Tuning a nanobody against a PilL N-terminal domain protein

The target is a PilL N-terminal domain-containing protein from Enterobacteriaceae, or possibly one domain of it. The site consists of a helix and the loop leading into it, with a mix of hydrophobic, polar and charged side chains.

Target sequence: MPEVVRYDRYLLINTRPDEAQRNPLHQVVNINLPLNLKLTVGDAFTWLLKQSGYSLCADDHPTQFLAGKPLPLSQYRLGPMRLEEALKTLAGPGWLMQTDVLNREVCFHLNTSGTGDYHA

Starting nanobody: EVQLVESGGGVVQPGGSLRLSCAASGFTISGDILYWYRQAAGIERELIASITPSGSINYVDSVKGRFTISRDNSENTMYLQMNSLRAEDTGLYYCAALVSDRGNNGLYWGQGTLVTVSS

Here is the predicted structure of the unmutated complex.
């Protein structure tokens, strides 16, 4: 019985581990960053992405603008949640996340449709 | 296996300089927040410097202008340049890394390198 062999209940693996291997952005993460450090949004992105194989887009002006913002204290502790949801939460409302699976990059762009653009 | 190894400690006269190194193995430092701590005899460990993945740096007031933290991701090593050393800088110097573990943060420590400032 697999449930008989437990040395930490919190280490029980997702019943679908192949989904995390197929899409690393679906892995479950926690954010718990030191409150006494002045971090940027980009620091949090880099820290979260480290073990996913993804990186933040380097030459994308909107992404770099977002990454340079101070990290709000409310964002130092998040989760548990999927990595992709953590990244979207860090970016905040008004930003869309775009994923380049081939190059393993994550970029962000401002949402210009439906909320700030009055198409008539 | 995460491992941090400090080196570069030694005996130096007041006003002298030392450069500490912290070599990481079992992980890459590029995405981690890195720290230097020191501990004088009979005192709790004191955070003295930190550097983030974006390159943001913080120092405790007592070392500002004298100490410089840096990282070299290609050598997987962090450094602490210590100038204008004083007797009160004597202590055991530790590097530490806040390593992302998918369940929890892990703060990992080196074994320490001894710095003695004496005339």
């Amino acid at each position: 019985m697999p449930e008989v062999v437990r040395y930490d209940r919190y280490l029980l693996i997702n019943t679908r581990p192949d989904e995390a291997q197929r899409n690393p952005l679906h892995q479950v993460v926690n954010i718990n960053l030191p409150l006494n450090l002045k971090l940027t949004v980009g620091d949090a992105f880099t820290w979260l992405l480290k073990q996913s194989g993804y990186s933040l887009c380097a030459d994308d002006h909107p992404t770099q603008f977002l990454a340079g913002k101070p990290l709000p204290l409310s964002q130092y502790r998040l989760g548990p949640m999927r990595l992709e949801e953590a990244l979207k939460t860090l970016a905040g409302p008004g930003w869309l996340m775009q994923t380049d699976v081939l190059n393993r990059e994550v970029c962000f762009h401002l949402n210009t449709s439906g909320t700030g653009d009055y198409h008539a | 296996e995460v491992q941090l190894v400090e080196s570069g400690g030694g005996v130096v006269q007041p006003g002298g300089s030392l450069r500490l190194s912290c070599a990481a193995s079992g992980f890459t430092i590029s995405g981690d927040i890195l720290y230097w701590y020191r501990q004088a005899a009979g005192i709790e460990r004191e955070l003295i410097a930190s550097i983030t993945p974006s390159g943001s740096i913080n120092y405790v007031d007592s070392v500002k202008g004298r100490f410089t933290i840096s990282r070299d991701n290609s050598e997987n090593t962090m450094y602490l340049q210590m100038n204008s050393l004083r007797a009160e800088d004597t202590g055991l110097y530790y590097c530490a890394a806040l390593v992302s573990d998918r369940g929890n943060n892990g703060l990992y420590w080196g074994q320490g390198t001894l710095v003695t400032v004496s005339s």

Every structure and effect described here is computed, and none is measured. Residues are numbered sequentially along each chain, without an antibody numbering scheme. Each trial mutates the parent sequence, meaning the best nanobody so far, mostly in its binding loops, CDR1 to CDR3.

Problem: In CDR3, Ser100 rests against target Trp47 and hydrogen-bonds through its backbone to target Gln51, while Gly103 grazes target Asn30. What does S100F/G103Q do?

Solution: The pair is expected to reduce affinity, and no reliable binding arrangement emerges. Both replacements are larger and may crowd the interface, though their effects cannot be separated.

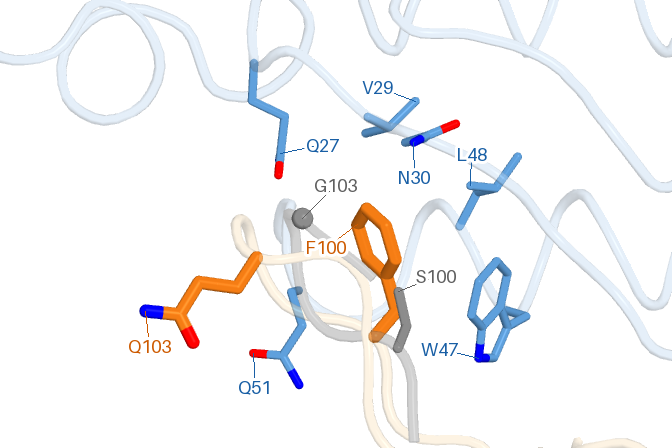
S100F/G103Q, with old side chains in gray, new ones in orange and target residues, including Asn30, Trp47 and Gln51, in blue. Throughout, dashed lines are the polar contacts of just the one model drawn; the text counts only contacts that most of the models share.

Problem: Leu98 in CDR3 leans on target Pro34. How does the shorter side chain of L98V fare?

Solution: It is expected to enhance affinity greatly, and the variant becomes the parent sequence. Val98 meets target Trp47, and the binder's Pro53 gains contact with target Asp43 and Trp47. In this background, a smaller hydrophobic residue may let the nanobody settle against the helix.

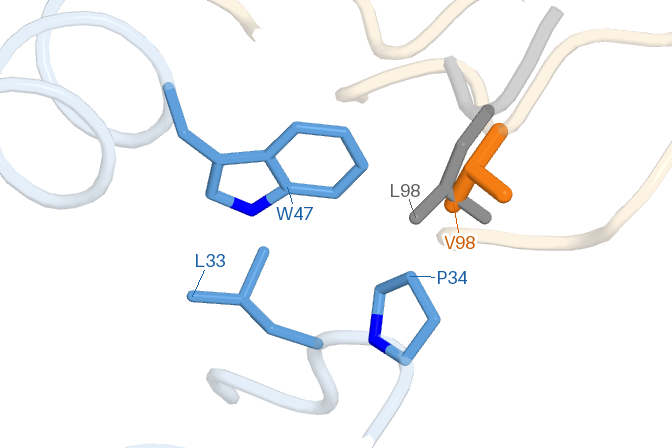
L98V beside target Leu33, Pro34 and Trp47.

Problem: Asp32 in CDR1 forms a salt bridge with target Lys50, and Gly103 brushes target Asn30. What follows from D32N/G103A?

Solution: This is expected to reduce affinity sharply, leaving the nanobody's placement uncertain. Asparagine has about the size of aspartate without its charge, so losing the salt bridge is a plausible cause. Ala103 may also contribute.

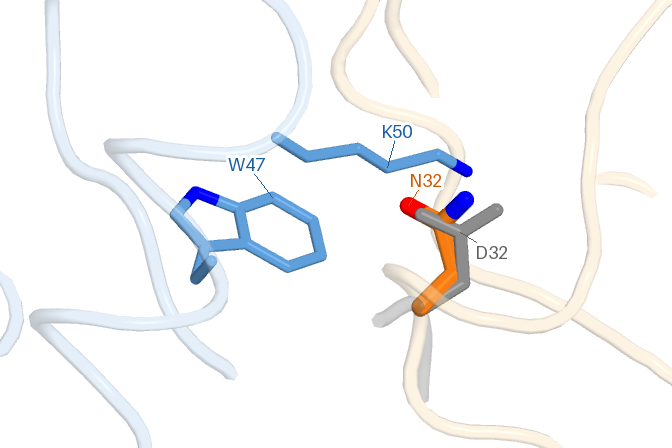
D32N near target Trp47 and Lys50, with the variant overlaid on the parent's pose.

Problem: Gly31 in CDR1 lightly contacts target Thr46, Trp47 and Lys50. What happens when G31A adds a methyl group?

Solution: That one group is expected to reduce affinity greatly, and no dependable complex is predicted. Glycine may allow a close approach to the helix, or a backbone shape that alanine resists.

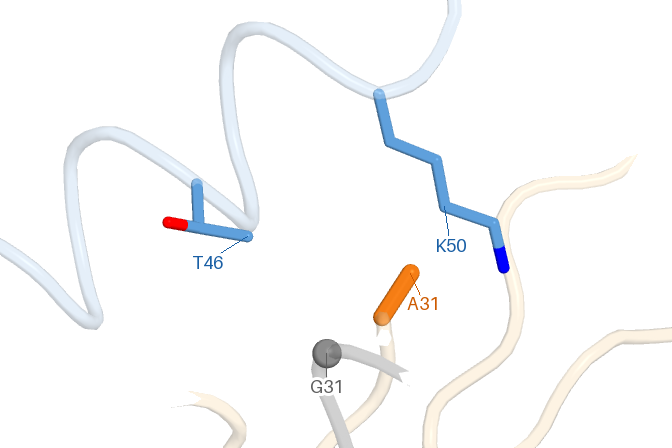
G31A beside target Thr46 and Lys50.

Problem: Pro53 in CDR2 sits against target Asp43, Thr46 and Trp47. What is the effect of P53T?

Solution: Threonine is expected to reduce affinity substantially, and the binding geometry becomes unclear. Proline's ring probably both stiffens the loop and offers a compact nonpolar surface to the helix.

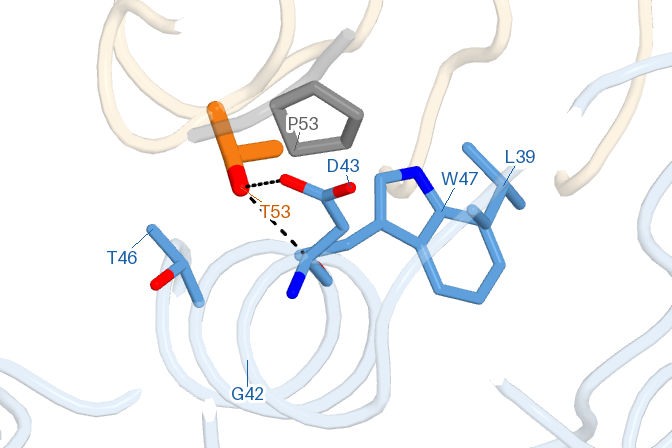
P53T with target residues including Asp43, Thr46 and Trp47.

Problem: Ser30 in CDR1 just reaches target Lys50, as Asp101 in CDR3 does target Gln51. How does S30R/D101N compare?

Solution: The pair is expected to enhance affinity and joins Val98 in the parent sequence. Arg30's backbone hydrogen-bonds to target Lys50, while Asn101 stays peripheral. The binder's Val98 gains a backbone hydrogen bond to target Trp47, though its Ile33 loses that ring. Its Ser100 now touches target Lys50 and bonds to target Gln51 by side chain instead of backbone. The gain may come from the loops resettling, and neither mutation can be credited alone.

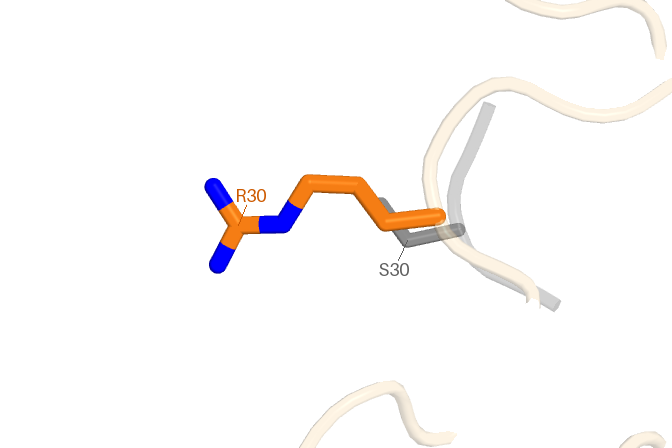
S30R, with no target residue near enough to be drawn.

Problem: Ile29 in CDR1 makes only glancing contact with target Lys50. What does removing its side chain with I29G do?

Solution: The removal is expected to reduce affinity greatly. Gly29 has no stable target contact, and the binder's Thr28 loses its hydrogen bond to target Lys50. Packing is lost at target Pro34 and Trp47, despite gains at target Leu37 and Leu39. Isoleucine may support CDR1 from within.

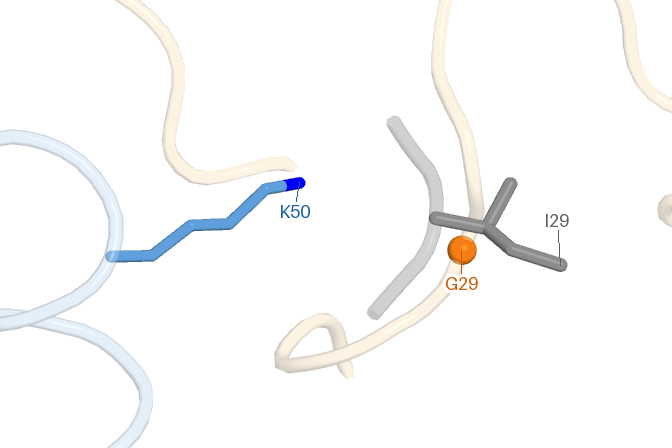
I29G near target Lys50.

Problem: Val99 in CDR3 skims target Trp47. Does the extra carbon of V99I matter?

Solution: It is expected to reduce affinity. Ile99 still only skims the ring, while the binder loses hydrogen bonds from Val98 to target Trp47 and from Ser100 to target Gln51. Its Asn105 also stops packing against that tryptophan. The added bulk may nudge CDR3 out of position.

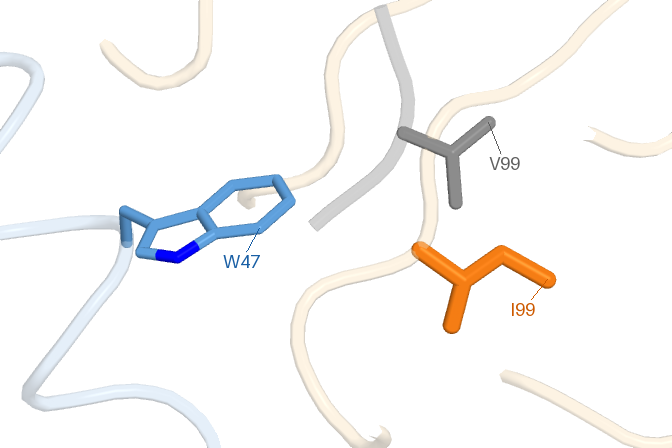
V99I beside target Trp47.

Problem: In CDR1, Ile29 grazes target Lys50, and Ile33 nestles against target Pro34 and Leu37. What comes of I29V/I33D?

Solution: Together they are expected to reduce affinity sharply. The nanobody adopts a different pose, with Asp33 forming a salt bridge to target Lys69 and Val29 making no lasting contact. A charge probably suits the original hydrophobic patch poorly, although I33D is not tested alone.

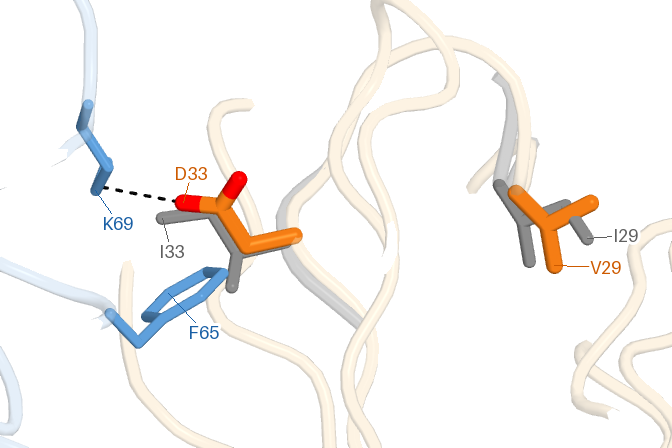
I29V/I33D near target Phe65 and Lys69, with the parent overlaid on the new pose.

Problem: Tyr35 in CDR1 lies against target Leu37. How does Y35V fare?

Solution: The mutation is expected to reduce affinity. Val35 hardly reaches that leucine. The binder's Ile33 trades target Pro34 for target Leu39 and Trp47, and its Asn58 meets target Lys38, but its Ser100 loses a hydrogen bond and some packing along the helix. Valine may be too small to stand in for the ring.

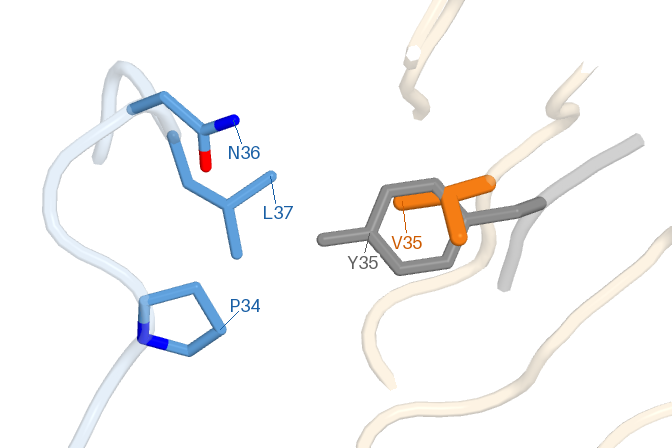
Y35V beside target Pro34, Asn36 and Leu37.

Problem: The binder's Asp32 pairs with target Lys50. Its Ser100 touches target Trp47 and Lys50, and hydrogen-bonds to that tryptophan's backbone and to target Gln51. What does D32K/S100L do?

Solution: It is expected to reduce affinity greatly, with no trustworthy placement. Lys32 would face a like charge, and Leu100 replaces a bonding hydroxyl with bulk. Either could account for the loss.

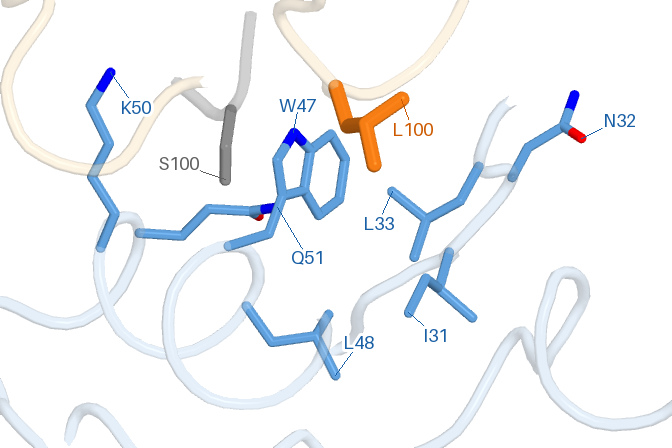
S100L near target Trp47, Lys50 and Gln51, with the variant overlaid on the parent's pose.

Problem: In CDR1, Arg30's backbone and Asp32's carboxylate both engage target Lys50. What is the result of R30S/D32E?

Solution: The combination is expected to reduce affinity substantially, and the complex is poorly defined. Glutamate keeps the charge but may be too long. Ser30 is compatible with a defined pose in earlier designs, which casts suspicion on Glu32 without isolating it.

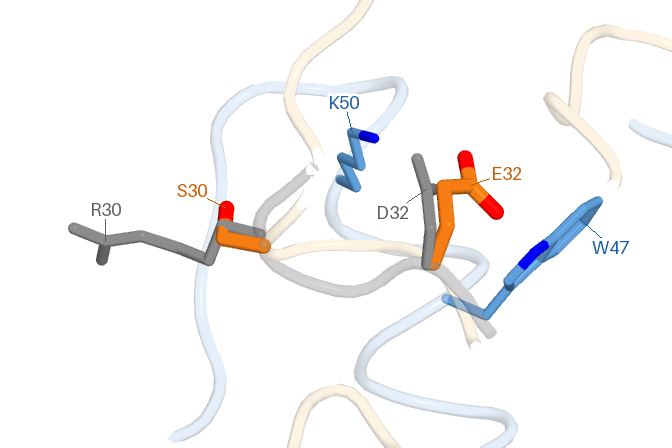
R30S/D32E near target Trp47 and Lys50, with the variant overlaid on the parent's pose.

Problem: Ser50 in CDR2 brushes target Leu37. Val98 in CDR3 contacts target Pro34 and Trp47, with a backbone hydrogen bond to the latter. How does S50L/V98L compare?

Solution: It is expected to enhance affinity and gives a new parent sequence. Leu50 still only brushes target Leu37, and Leu98 touches both of valine's partners without the hydrogen bond. The binder's Ile33 and Ser54 gain packing against target Trp47 and Asp43 respectively, and its Ser100 again uses its backbone to bond to target Gln51. Its Arg30 and Tyr35 loosen their contacts. Since valine is favored earlier, Leu50 may change what fits at position 98 or outweigh a cost there. The contacts do not settle which.

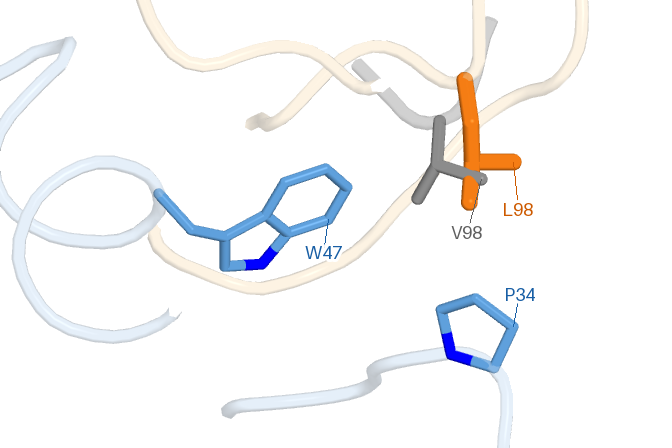
V98L beside target Pro34 and Trp47.

Problem: The binder's Gly31 lightly touches target Thr46 and Trp47, as its Val99 does target Trp47 and Lys50. What happens with G31H/V99K?

Solution: These mutations are expected to reduce affinity sharply, and no convincing pose remains. As with G31A, position 31 may lack room for a side chain. Lys99 could also be repelled by target Lys50.

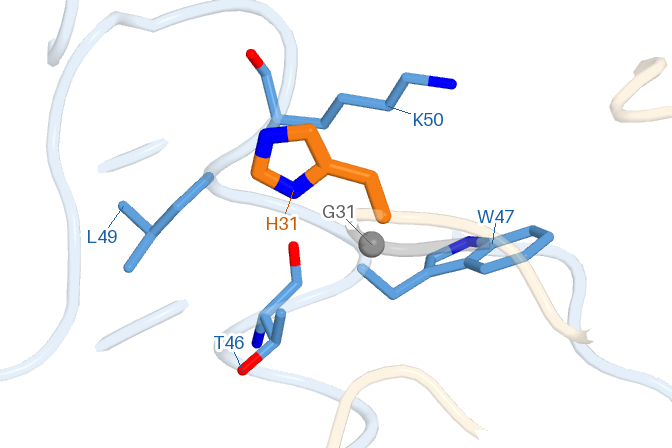
G31H near target Thr46, Trp47 and Lys50, with the variant overlaid on the parent's pose.

Problem: The binder's Tyr35 now only grazes target Leu37. What does Y35L do?

Solution: Leucine is expected to reduce affinity greatly. It grazes the same residue, but the pose shifts. The binder's Ile33 slides from target Pro34 to target Leu39, and its Ser54 loses packing with target Asp43, although its Leu98 gains a backbone bond to target Trp47. Together with Y35V, this suggests that tyrosine helps position its neighbors.

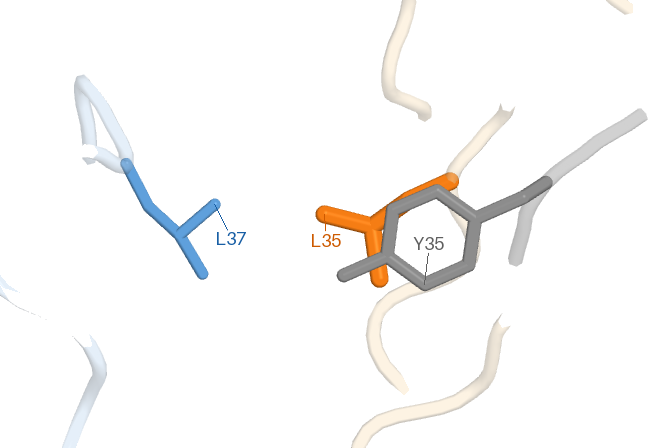
Y35L beside target Leu37.

Problem: Thr52 in CDR2 touches target Leu39 and hydrogen-bonds to target Asp43, while Val99 in CDR3 skims target Trp47 and Lys50. What follows from T52S/V99Y?

Solution: The pair is expected to reduce affinity. Ser52 keeps the hydrogen bond but meets target Leu37 instead, and Tyr99 makes little contact. In the shifted pose, the binder's Leu50 reaches target Pro34 and Asn36, while its Ile33 and Pro53 lose some contact with the helix. The missing methyl group or the added ring could be responsible.

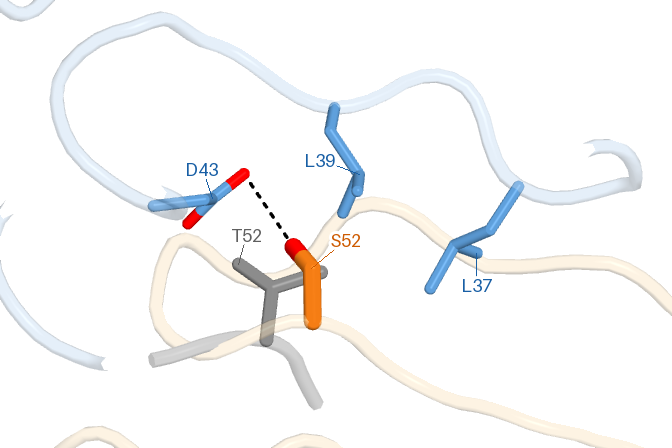
T52S with target Leu37, Leu39 and Asp43.

Problem: Ser54 in CDR2 hydrogen-bonds to target Asp43 through both backbone and side chain. How does S54D fare?

Solution: Aspartate is expected to reduce affinity substantially, and the nanobody cannot be placed with confidence. A hydrogen-bond donor becomes a negative charge facing another, so repulsion is the likely cause.

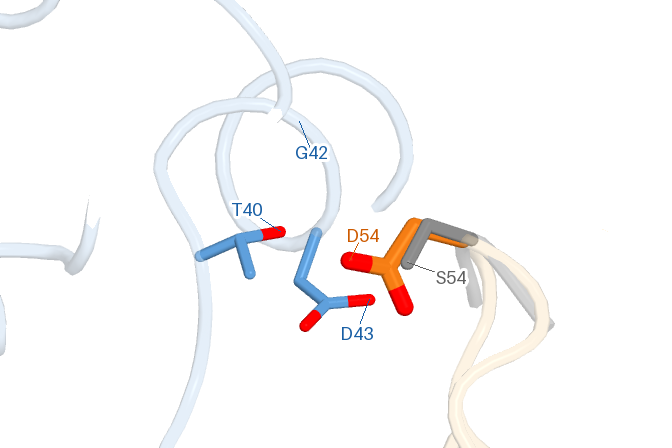
S54D near target Thr40, Gly42 and Asp43, with the variant overlaid on the parent's pose.

Problem: The binder's Arg30 just reaches target Lys50, and its Thr52 engages target Leu39 and Asp43. What is the effect of R30I/T52H?

Solution: This is expected to reduce affinity greatly, without a reliable pose. Histidine may not fit where threonine does, though Ile30 could share the blame.

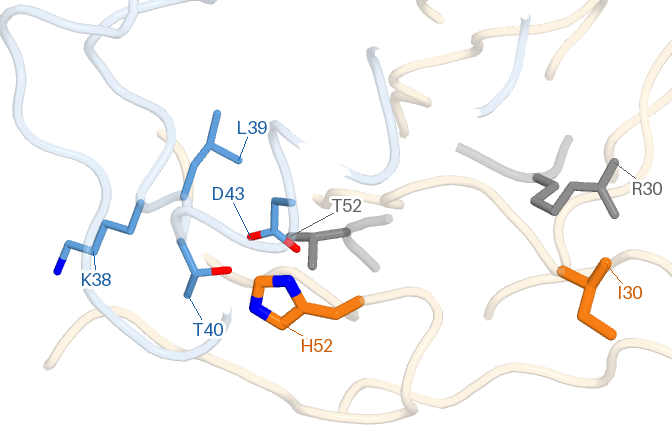
R30I/T52H with target Lys38, Leu39, Thr40 and Asp43.

The best design overall comes from the S50L/V98L trial. With Leu98 restored, it differs from the start by S30R/S50L/D101N. These mutations together are expected to enhance affinity greatly, and the interface is predicted with confidence.

Final nanobody: EVQLVESGGGVVQPGGSLRLSCAASGFTIRGDILYWYRQAAGIERELIALITPSGSINYVDSVKGRFTISRDNSENTMYLQMNSLRAEDTGLYYCAALVSNRGNNGLYWGQGTLVTVSS

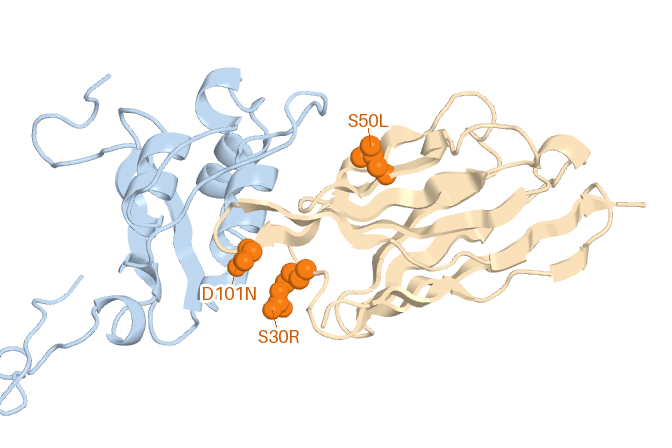
The final complex, with the target in pale blue, the binder in pale orange and side chains that differ from the start as orange spheres.

The predictions favor a binder that complements three features of the target helix. Target Asp43 suits small hydroxyl-bearing residues, supplied by the binder's Thr52 and Ser54 on either side of a rigid Pro53. Target Lys50 suits an aspartate at binder position 32, supported by the backbone of Thr28. Target Trp47, with nearby Pro34 and Leu37, suits aliphatic side chains at binder positions 33 and 98, the latter being valine or, alongside Leu50, leucine. In CDR3, a small Ser100 bonds to the helix, and Arg102 through Asn105 add hydrogen bonds to target Asn30 and Asn32, largely through backbone atoms.

The predictions also favor keeping the binder's Ile29, Gly31, Tyr35 and Val99, despite their light contacts, and carrying Arg30 with Asn101. They disfavor added bulk close to the helix, like charges opposite target Asp43 or Lys50, and probably any charge against the hydrophobic patch.